# Side-chain chemistry of a minibinder against an Acinetobacter effector-binding domain

A surface built largely of strands and loops poses a mixed chemical problem: a binder must cover exposed nonpolar groups without leaving nearby charges and backbone amides unpaired. The target here, a bacterial transcription activator effector binding domain-containing protein from Acinetobacter, presents such a site.

Target sequence, possibly a single domain: MMTLTQAHTALLERVSQFTGIDQSRILYPQSKQPFTVPASGLWCSVDILASQSLISGIADSPQTRRTSIIQITCYARPNTGLNALNSLVDAWLSHLEYYQIEQLECLNGEVVQDENTDFVMRYIRVPYRIN

Starting 80-residue minibinder: HRLRRRARRAFRRFLRRLRERRASRIIIRMMEERFDIAMESGQEIYIQSARNQVRLQVQGILGPDDPEARALLDVLEEML

Structure prediction before any mutation:
């Protein structure tokens, strides 16, 4: 049985294999070094959002559905072309959706759009489970 | 306990700053999700992830000198 730690390692290894953007432009969740947002061009951040039941081993909320997610956020400054941002999102989905290794299985992803005065964002949320 | 309580207070103040700077409801909800996971688990990787996301907001809509972001970062560093 794959452990929670083994699943995190496997997911981060899969992210490290992505070639759609330079790896120096990806903020990893375990990075201790301060990340400097690039002055231009696209960049990404990675978050692993494990469900409470997986982390604690005990579910405290009856009837609550538990879902673990790996999230990739893609960022573009407003003067960057949206075609490149959307292509990067497509590349991430192709890389992560339905990825399987051992008992780890990634499922169908969802893309959420957002923006503020500094950035246009795409949140790529890919659920995963350990069978 | 006392450190987690301090962190929750600092986080509420940080969220107020994000709202004042007109952060979207989406980023607010996602910050809450990350913070809740970090506080409930206590695990280093989730606390680091929350810290990294606060650092991104400092480089974005909050700016480098936001005192509530600094206060939250200080508490998260103490938890690590």
């Amino acid at each position: 049985m794959m452990t929670l730690t083994q699943a995190h390692t496997a997911l981060l290894e899969r992210v490290s294999q992505f070639t759609g953007i330079d790896q120096s432009r990806i903020l990893y969740p375990q990075s201790k070094q301060p990340f400097t947002v690039p002055a231009s061009g696209l960049w990404c951040s990675v978050d692993i959002l494990a469900s409470q039941s997986l982390i604690s081993g005990i579910a405290d909320s009856p009837q609550t559905r538990r879902t673990s997610i790996i999230q990739i956020t893609c960022y573009a400054r407003p003067n960057t072309g949206l075609n490149a941002l959307n292509s990067l999102v497509d590349a991430w989905l192709s890389h992560l959706e339905y990825y399987q290794i051992e008992q780890l299985e990634c499922l169908n992803g969802e893309v959420v759009q957002d923006e503020n005065t500094d950035f246009v964002m795409r949140y790529i949320r890919v659920p995963y489970r350990i069978n | 306990h006392r450190l987690r309580r301090r962190a929750r207070r600092a986080f509420r103040r940080f969220l107020r700053r994000l709202r004042e700077r007109r952060a979207s409801r989406i980023i607010i909800r996602m910050m809450e999700e990350r913070f809740d996971i970090a506080m409930e688990s206590g695990q280093e990787i989730y606390i680091q992830s929350a810290r990294n996301q606060v650092r991104l907001q400092v480089q974005g809509i909050l700016g480098p000198d936001d005192p509530e972001a600094r206060a939250l970062l200080d508490v998260l560093e103490e938890m690590l």

The binder engages mainly through its second and third helices. Each step changes binder residues in the incumbent, the best design so far. All structures and binding effects are computed estimates that await experimental confirmation.

## 1. M30L, E40Q and S41A

For this variant, the predicted strength of binding shrinks sharply. In helix 2, L30 keeps methionine's contact with target Y123 but no longer reaches target Q71. Q40 gives up a hydrogen bond to target Q52 and, with A41, settles against target I55. The new packing apparently fails to repay the losses, and the starting design stays.

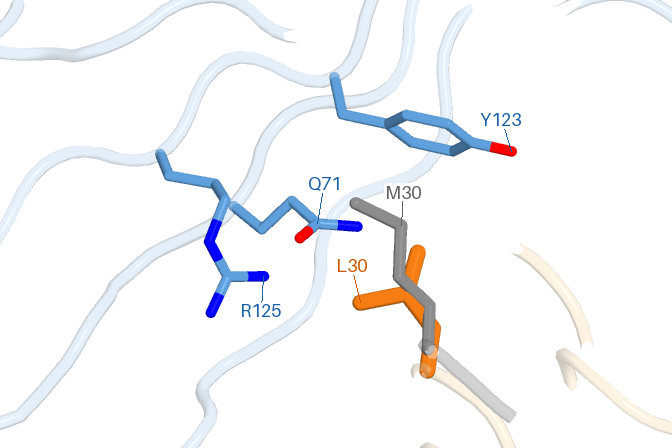
M30L near target Q71, Y123 and R125, with the old side chain gray, the new orange and target residues blue. Dashes in these pictures mark polar contacts in a single prediction; the text counts only contacts that most of the models share.

## 2. R34L and Q57M

These changes seem to hurt predicted binding badly. Leucine at helix 2 position 34 lies against target D47 and L49 but cannot reproduce arginine's salt bridge to D47. Covering a carboxylate without pairing it is plausibly costly. Binder position 57 makes no lasting contact in either form.

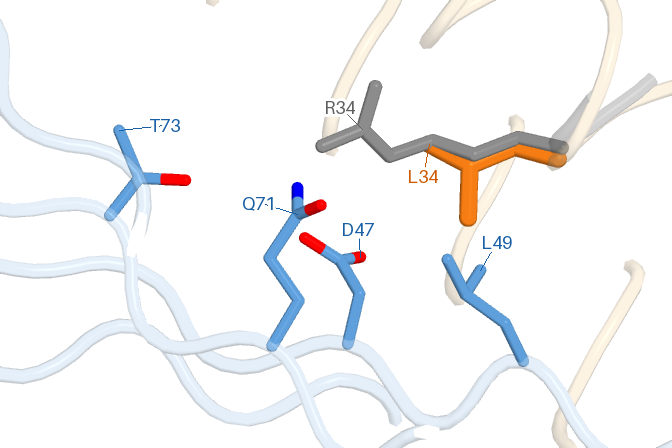
R34L beside target D47, L49, Q71 and T73.

## 3. I37Y, S41H and I61F

The computed result is a large loss of binding relative to the incumbent. Tyrosine shifts position 37 from target L49 to A50, while H41 finds no stable partner. In a binder loop, F61 still meets target N116 but loses the backbone hydrogen bond to target D118. The rings may fit less well than the isoleucines.

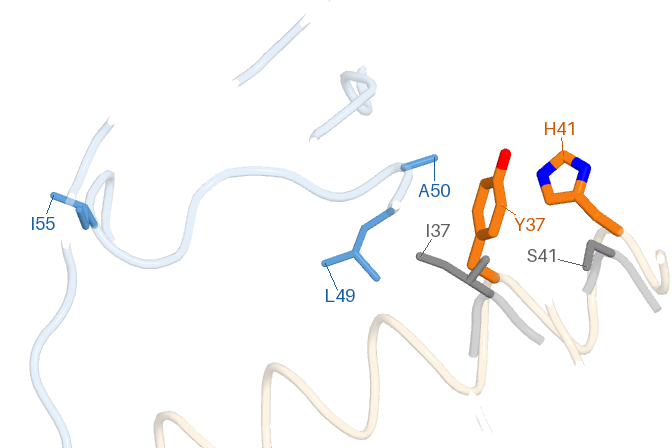
I37Y and S41H with target L49, A50 and I55.

## 4. I27S, Q43E and Y46T

Predicted binding grows much stronger, and this variant becomes the incumbent. The backbone of S27 hydrogen-bonds to target D114, which isoleucine only grazes, and loop residue E43 brushes target L4. In helix 3, T46 surrenders tyrosine's hydrogen bond and packing with target H8, while neighbouring I45 gains target P29 and I48. Smaller side chains may let the helices seat better, although no single change can be credited.

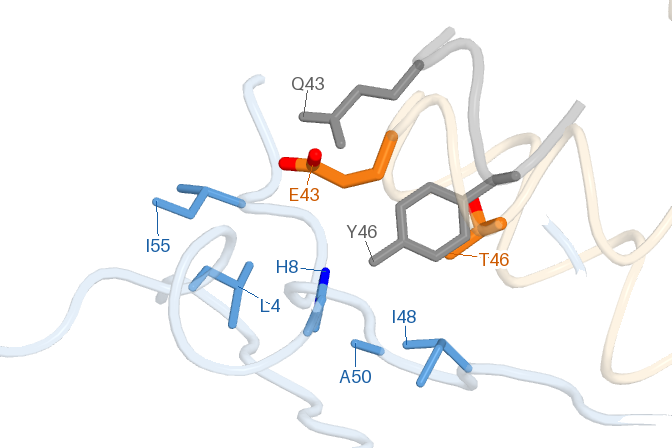
Y46T and Q43E among target L4, H8, I48, A50 and I55.

## 5. S27H and Q53Y

This pair appears to damage modelled binding severely. H27 preserves the backbone bond to target D114, so suspicion falls on helix 3. There Q53 hydrogen-bonds to target S45 and D47, whereas tyrosine merely skims target Y75 and Y123. A flexible amide probably suits these polar strand residues better.

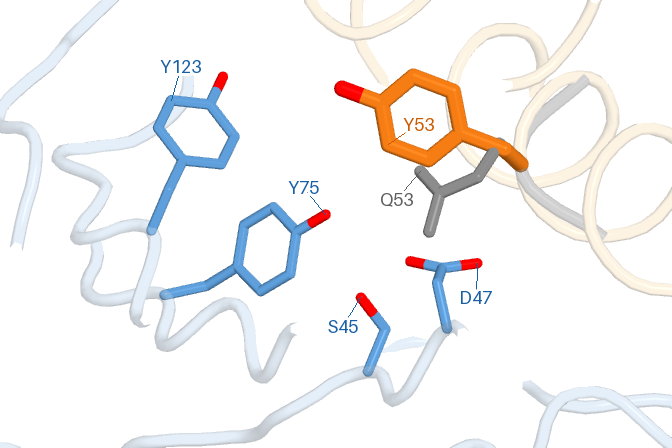
Q53Y with target S45, D47, Y75 and Y123.

## 6. R34Q and T46Y

Against the incumbent, the prediction is a loss of binding. Q34 replaces the salt bridge to target D47 with a neutral hydrogen bond. Y46 recovers target H8, but binder I45 parts from target Q30 and I48. Either the missing charge or the restored bulk could be responsible.

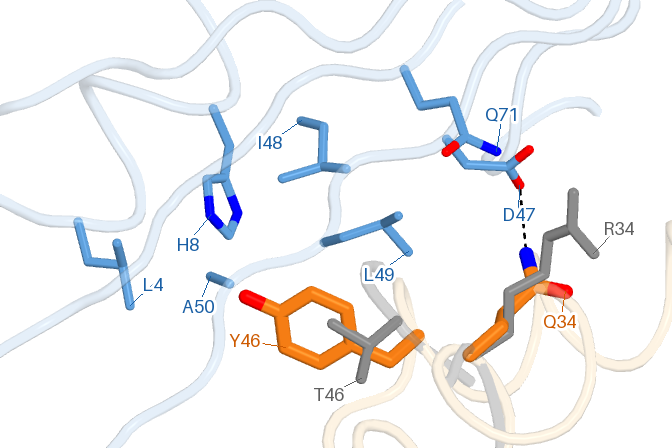
R34Q and T46Y near target H8, D47, I48, L49 and A50.

## 7. R34Y and S49L

Computed binding strength falls steeply. Y34 hydrogen-bonds to target Q71, and both it and the new leucine in helix 3 press against target D47. That aspartate now has bulky, uncharged neighbours and no arginine partner, a likely penalty.

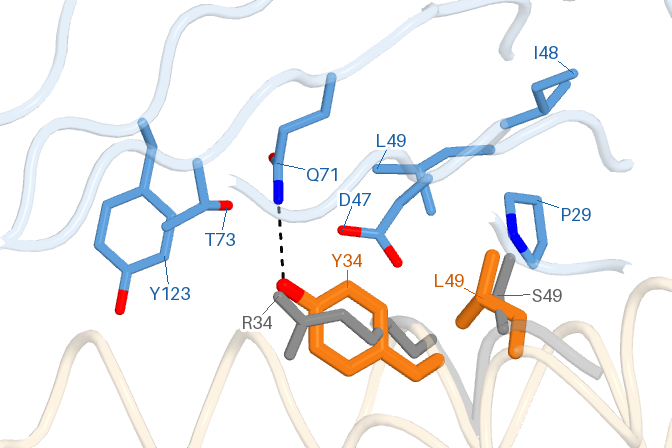
R34Y and S49L around target D47, L49 and Q71.

## 8. M30T, E40D and Q59F

Together these seem very harmful to predicted binding. In the incumbent, M30 rests on target Y123, E40 lies at the fringe of the site, and Q59 hydrogen-bonds to the backbone of target F35 and V37. A phenylalanine side chain cannot make those bonds, but the variant cannot be placed reliably, so its contacts are unknown.

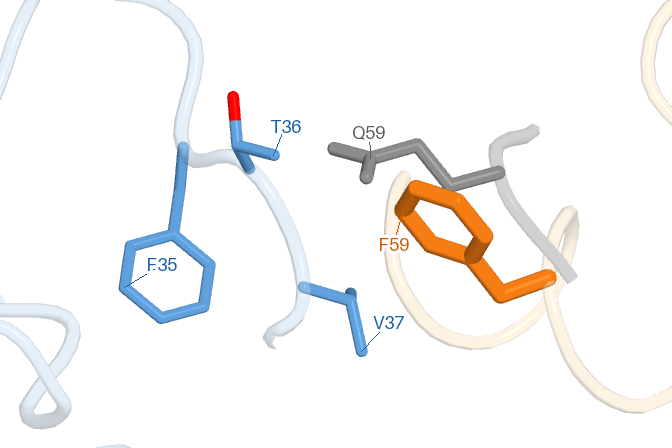
Q59F beside target F35, T36 and V37.

## 9. F14Y and R55W

Modelled binding shows a gain over the incumbent, and both changes are carried forward. Where R55 has no settled contact, tryptophan extends from helix 3 across target loop residues L27, S31, Q33 and P34. Binder Q48 and R51 pick up target P29, and binder Q53 trades its hydrogen bond with target D47 for one with Y75. The broad indole is the likelier cause, since helix 1 position 14 has no steady partner before or after.

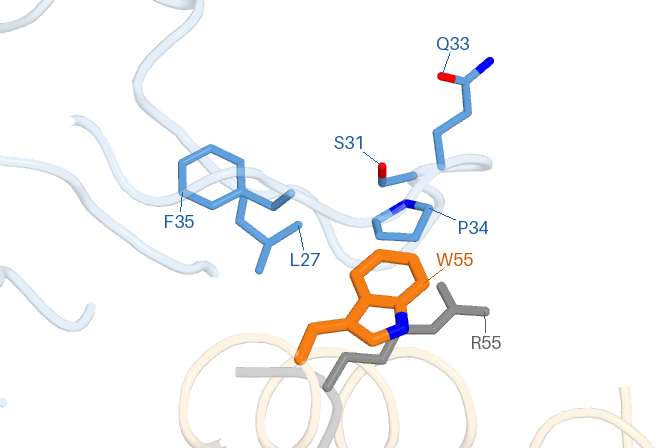
R55W with target L27, S31, Q33, P34 and F35.

## 10. E43Y, S49N and N52L

The expected strength of binding drops greatly. L52 keeps contact with target L27 but forfeits asparagine's hydrogen bonds to the backbone of target Y28 and P29. Binder Q48 and R51 also release that proline. N49 bonds to the backbone of target I48, seemingly too little compensation, and Y43 stays unengaged.

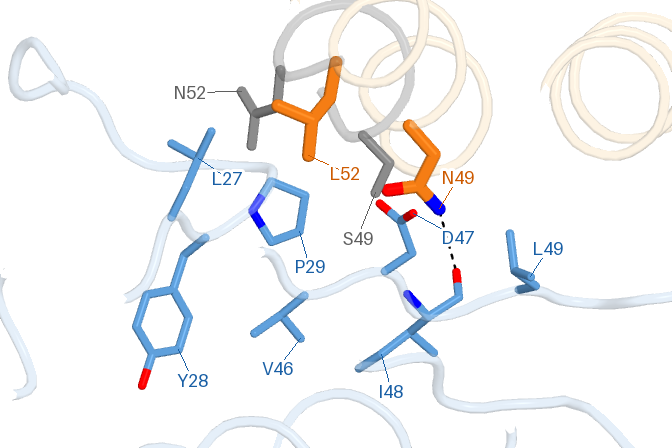
N52L and S49N near target L27, Y28, P29, D47 and I48.

## 11. I37L, T46I and L56F

These changes look strongly detrimental to computed binding. L37 adds target S51, and I46 remains marginal. At helix 3 position 56, phenylalanine leaves target L27 and F35 for V37, W43 and F119, retaining Y75. Binder Q48 and R51 again lose target P29, suggesting that added bulk disturbs the seating of the helix.

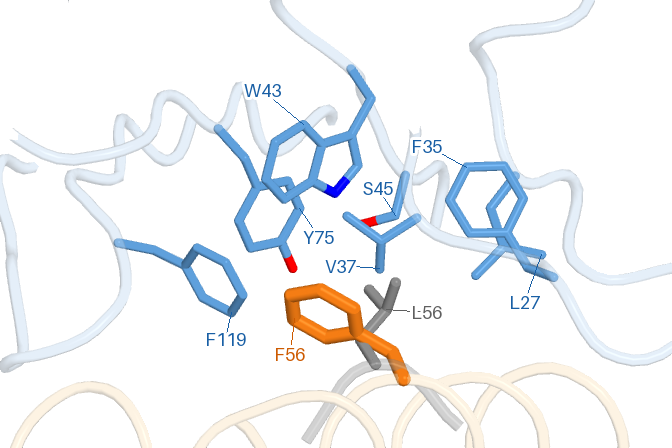
L56F among target L27, F35, V37, W43, Y75 and F119.

## 12. E33D, R34N and I45V

Predicted binding ends far below that of the incumbent. D33 retains glutamate's charge but, one methylene shorter, no longer pairs with target R125, and N34 loses the bridge to target D47. V45 keeps target P29 and I48 and adds H8, so the broken ion pairs are the more plausible cause.

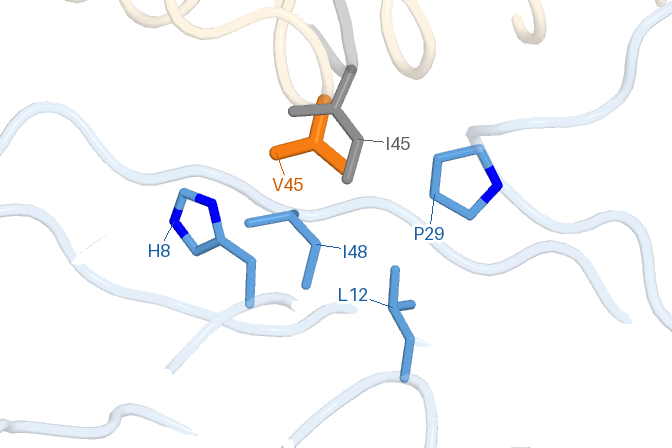
I45V with target H8, L12, P29 and I48.

## 13. Y14F, R34V and P64E

Here the modelled strength of binding shrinks. Binder positions 14 and 64 have no persistent contact in either form. V34 leans on target L49 and abandons D47. Binder Q53 returns to that aspartate, perhaps partly making up for the arginine, but lets go of target Y75.

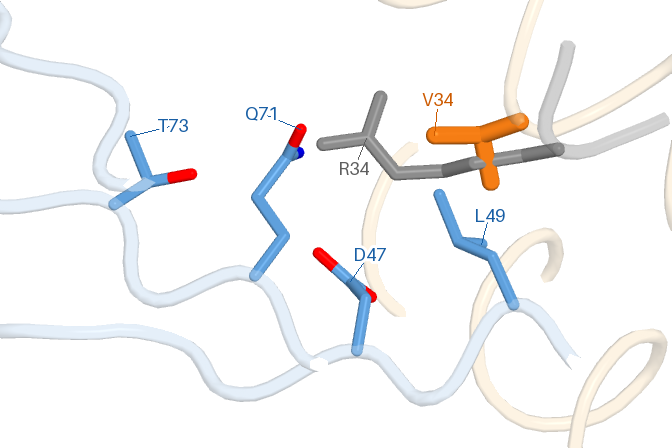
R34V beside target D47, L49, Q71 and T73.

## 14. I37F, E43D and W55R

Taken together, these seem not to matter for predicted binding, and the incumbent stays. R55 loses tryptophan's packing on the target loop. Meanwhile F37 keeps target L49 and A50 and adds S51 and R66, and D43 meets target A50. These gains may offset the loss, or tryptophan may contribute less than its contacts suggest.

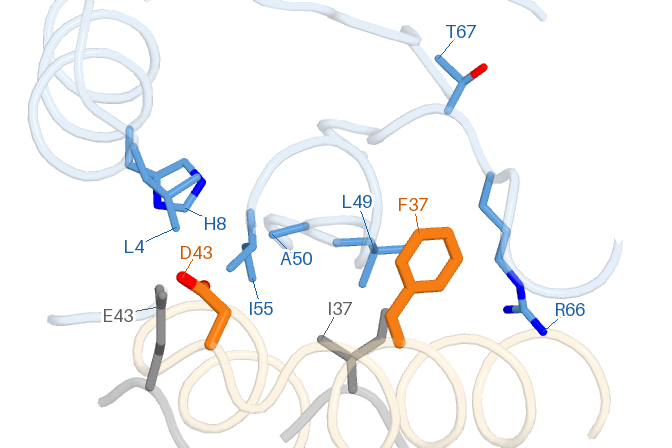
I37F and E43D near target H8, L49, A50 and R66.

## 15. E33S and R34D

The calculation gives a heavy loss of binding relative to the incumbent. The salt bridges to target R125 and D47 disappear, and D34 brings a negative charge near the latter, probably adding repulsion. Further along helix 2, I26 separates from target V112 and Y123.

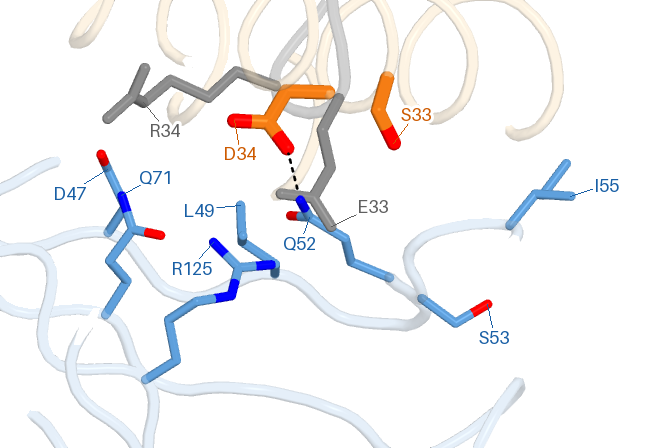
R34D and E33S with target D47, L49, Q71 and R125.

## 16. S24P, R34M and L56A

Predicted binding weakens drastically. No trustworthy arrangement of the complex emerges, so any explanation rests on the incumbent's contacts. Proline lacks the hydrogen-bond donors that S24 can offer target D114, methionine has no charge for target D47, and alanine is probably too small to span target L27, F35 and Y75.

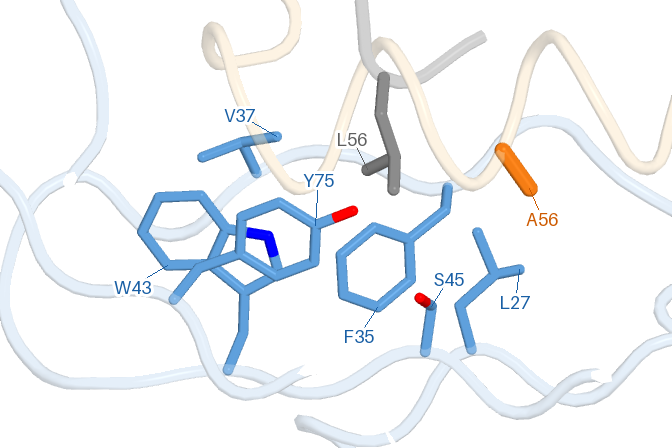
L56A, laid onto the incumbent's pose, with target L27, F35, W43 and Y75.

## 17. R34S and N52V

This pair seems to hurt computed binding greatly. S34 loses target D47 and only brushes L49. V52 contacts target L27 and P29, but its side chain cannot hydrogen-bond to the loop backbone. As with leucine in step 10, packing appears a poor substitute, though the simultaneous loss of arginine clouds the inference.

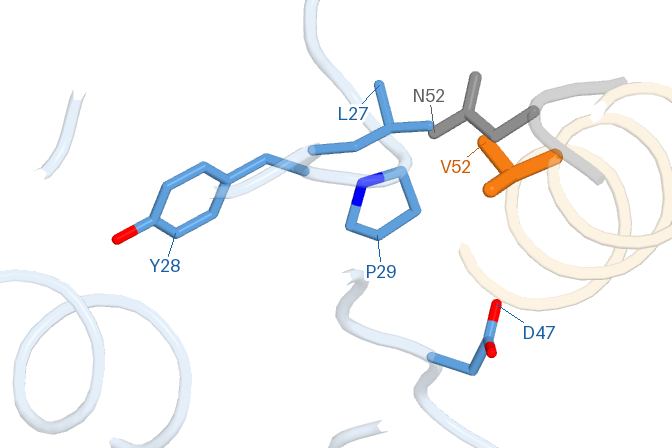
N52V beside target L27, Y28, P29 and D47.

## The resulting design and what the site favors

The best design is that of step 9, which carries F14Y, I27S, Q43E, Y46T and R55W and is predicted to bind far better than the start.

Final sequence: HRLRRRARRAFRRYLRRLRERRASRISIRMMEERFDIAMESGEEITIQSARNQVWLQVQGILGPDDPEARALLDVLEEML

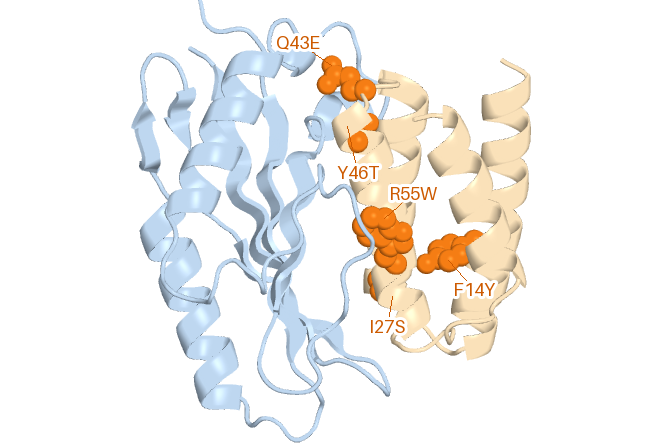
The final complex, with the target pale blue, the binder pale orange and side chains that differ from the start as orange spheres.

On helix 2, the predictions favor long, complementary charges: R34 for target D47 and E33 for target R125. Every variant lacking R34 fares worse, although that residue is never changed alone. Nonpolar residues flank the pair, with I26 and M30 on target Y123 and I37, or possibly phenylalanine, on target L49 and A50. Just before the helix, S24 hydrogen-bonds to target D114.

On helix 3, they favor amides, with N52 and Q59 bonding to the target's loop backbone and Q53 to its strand residues. They also favor a small residue at 46, aliphatic packing from I45 and L56, and, less certainly, tryptophan at 55. The changes to avoid are those that shorten or neutralize the paired charges, replace hydrogen-bonding amides with hydrophobes, or markedly alter the size of L56.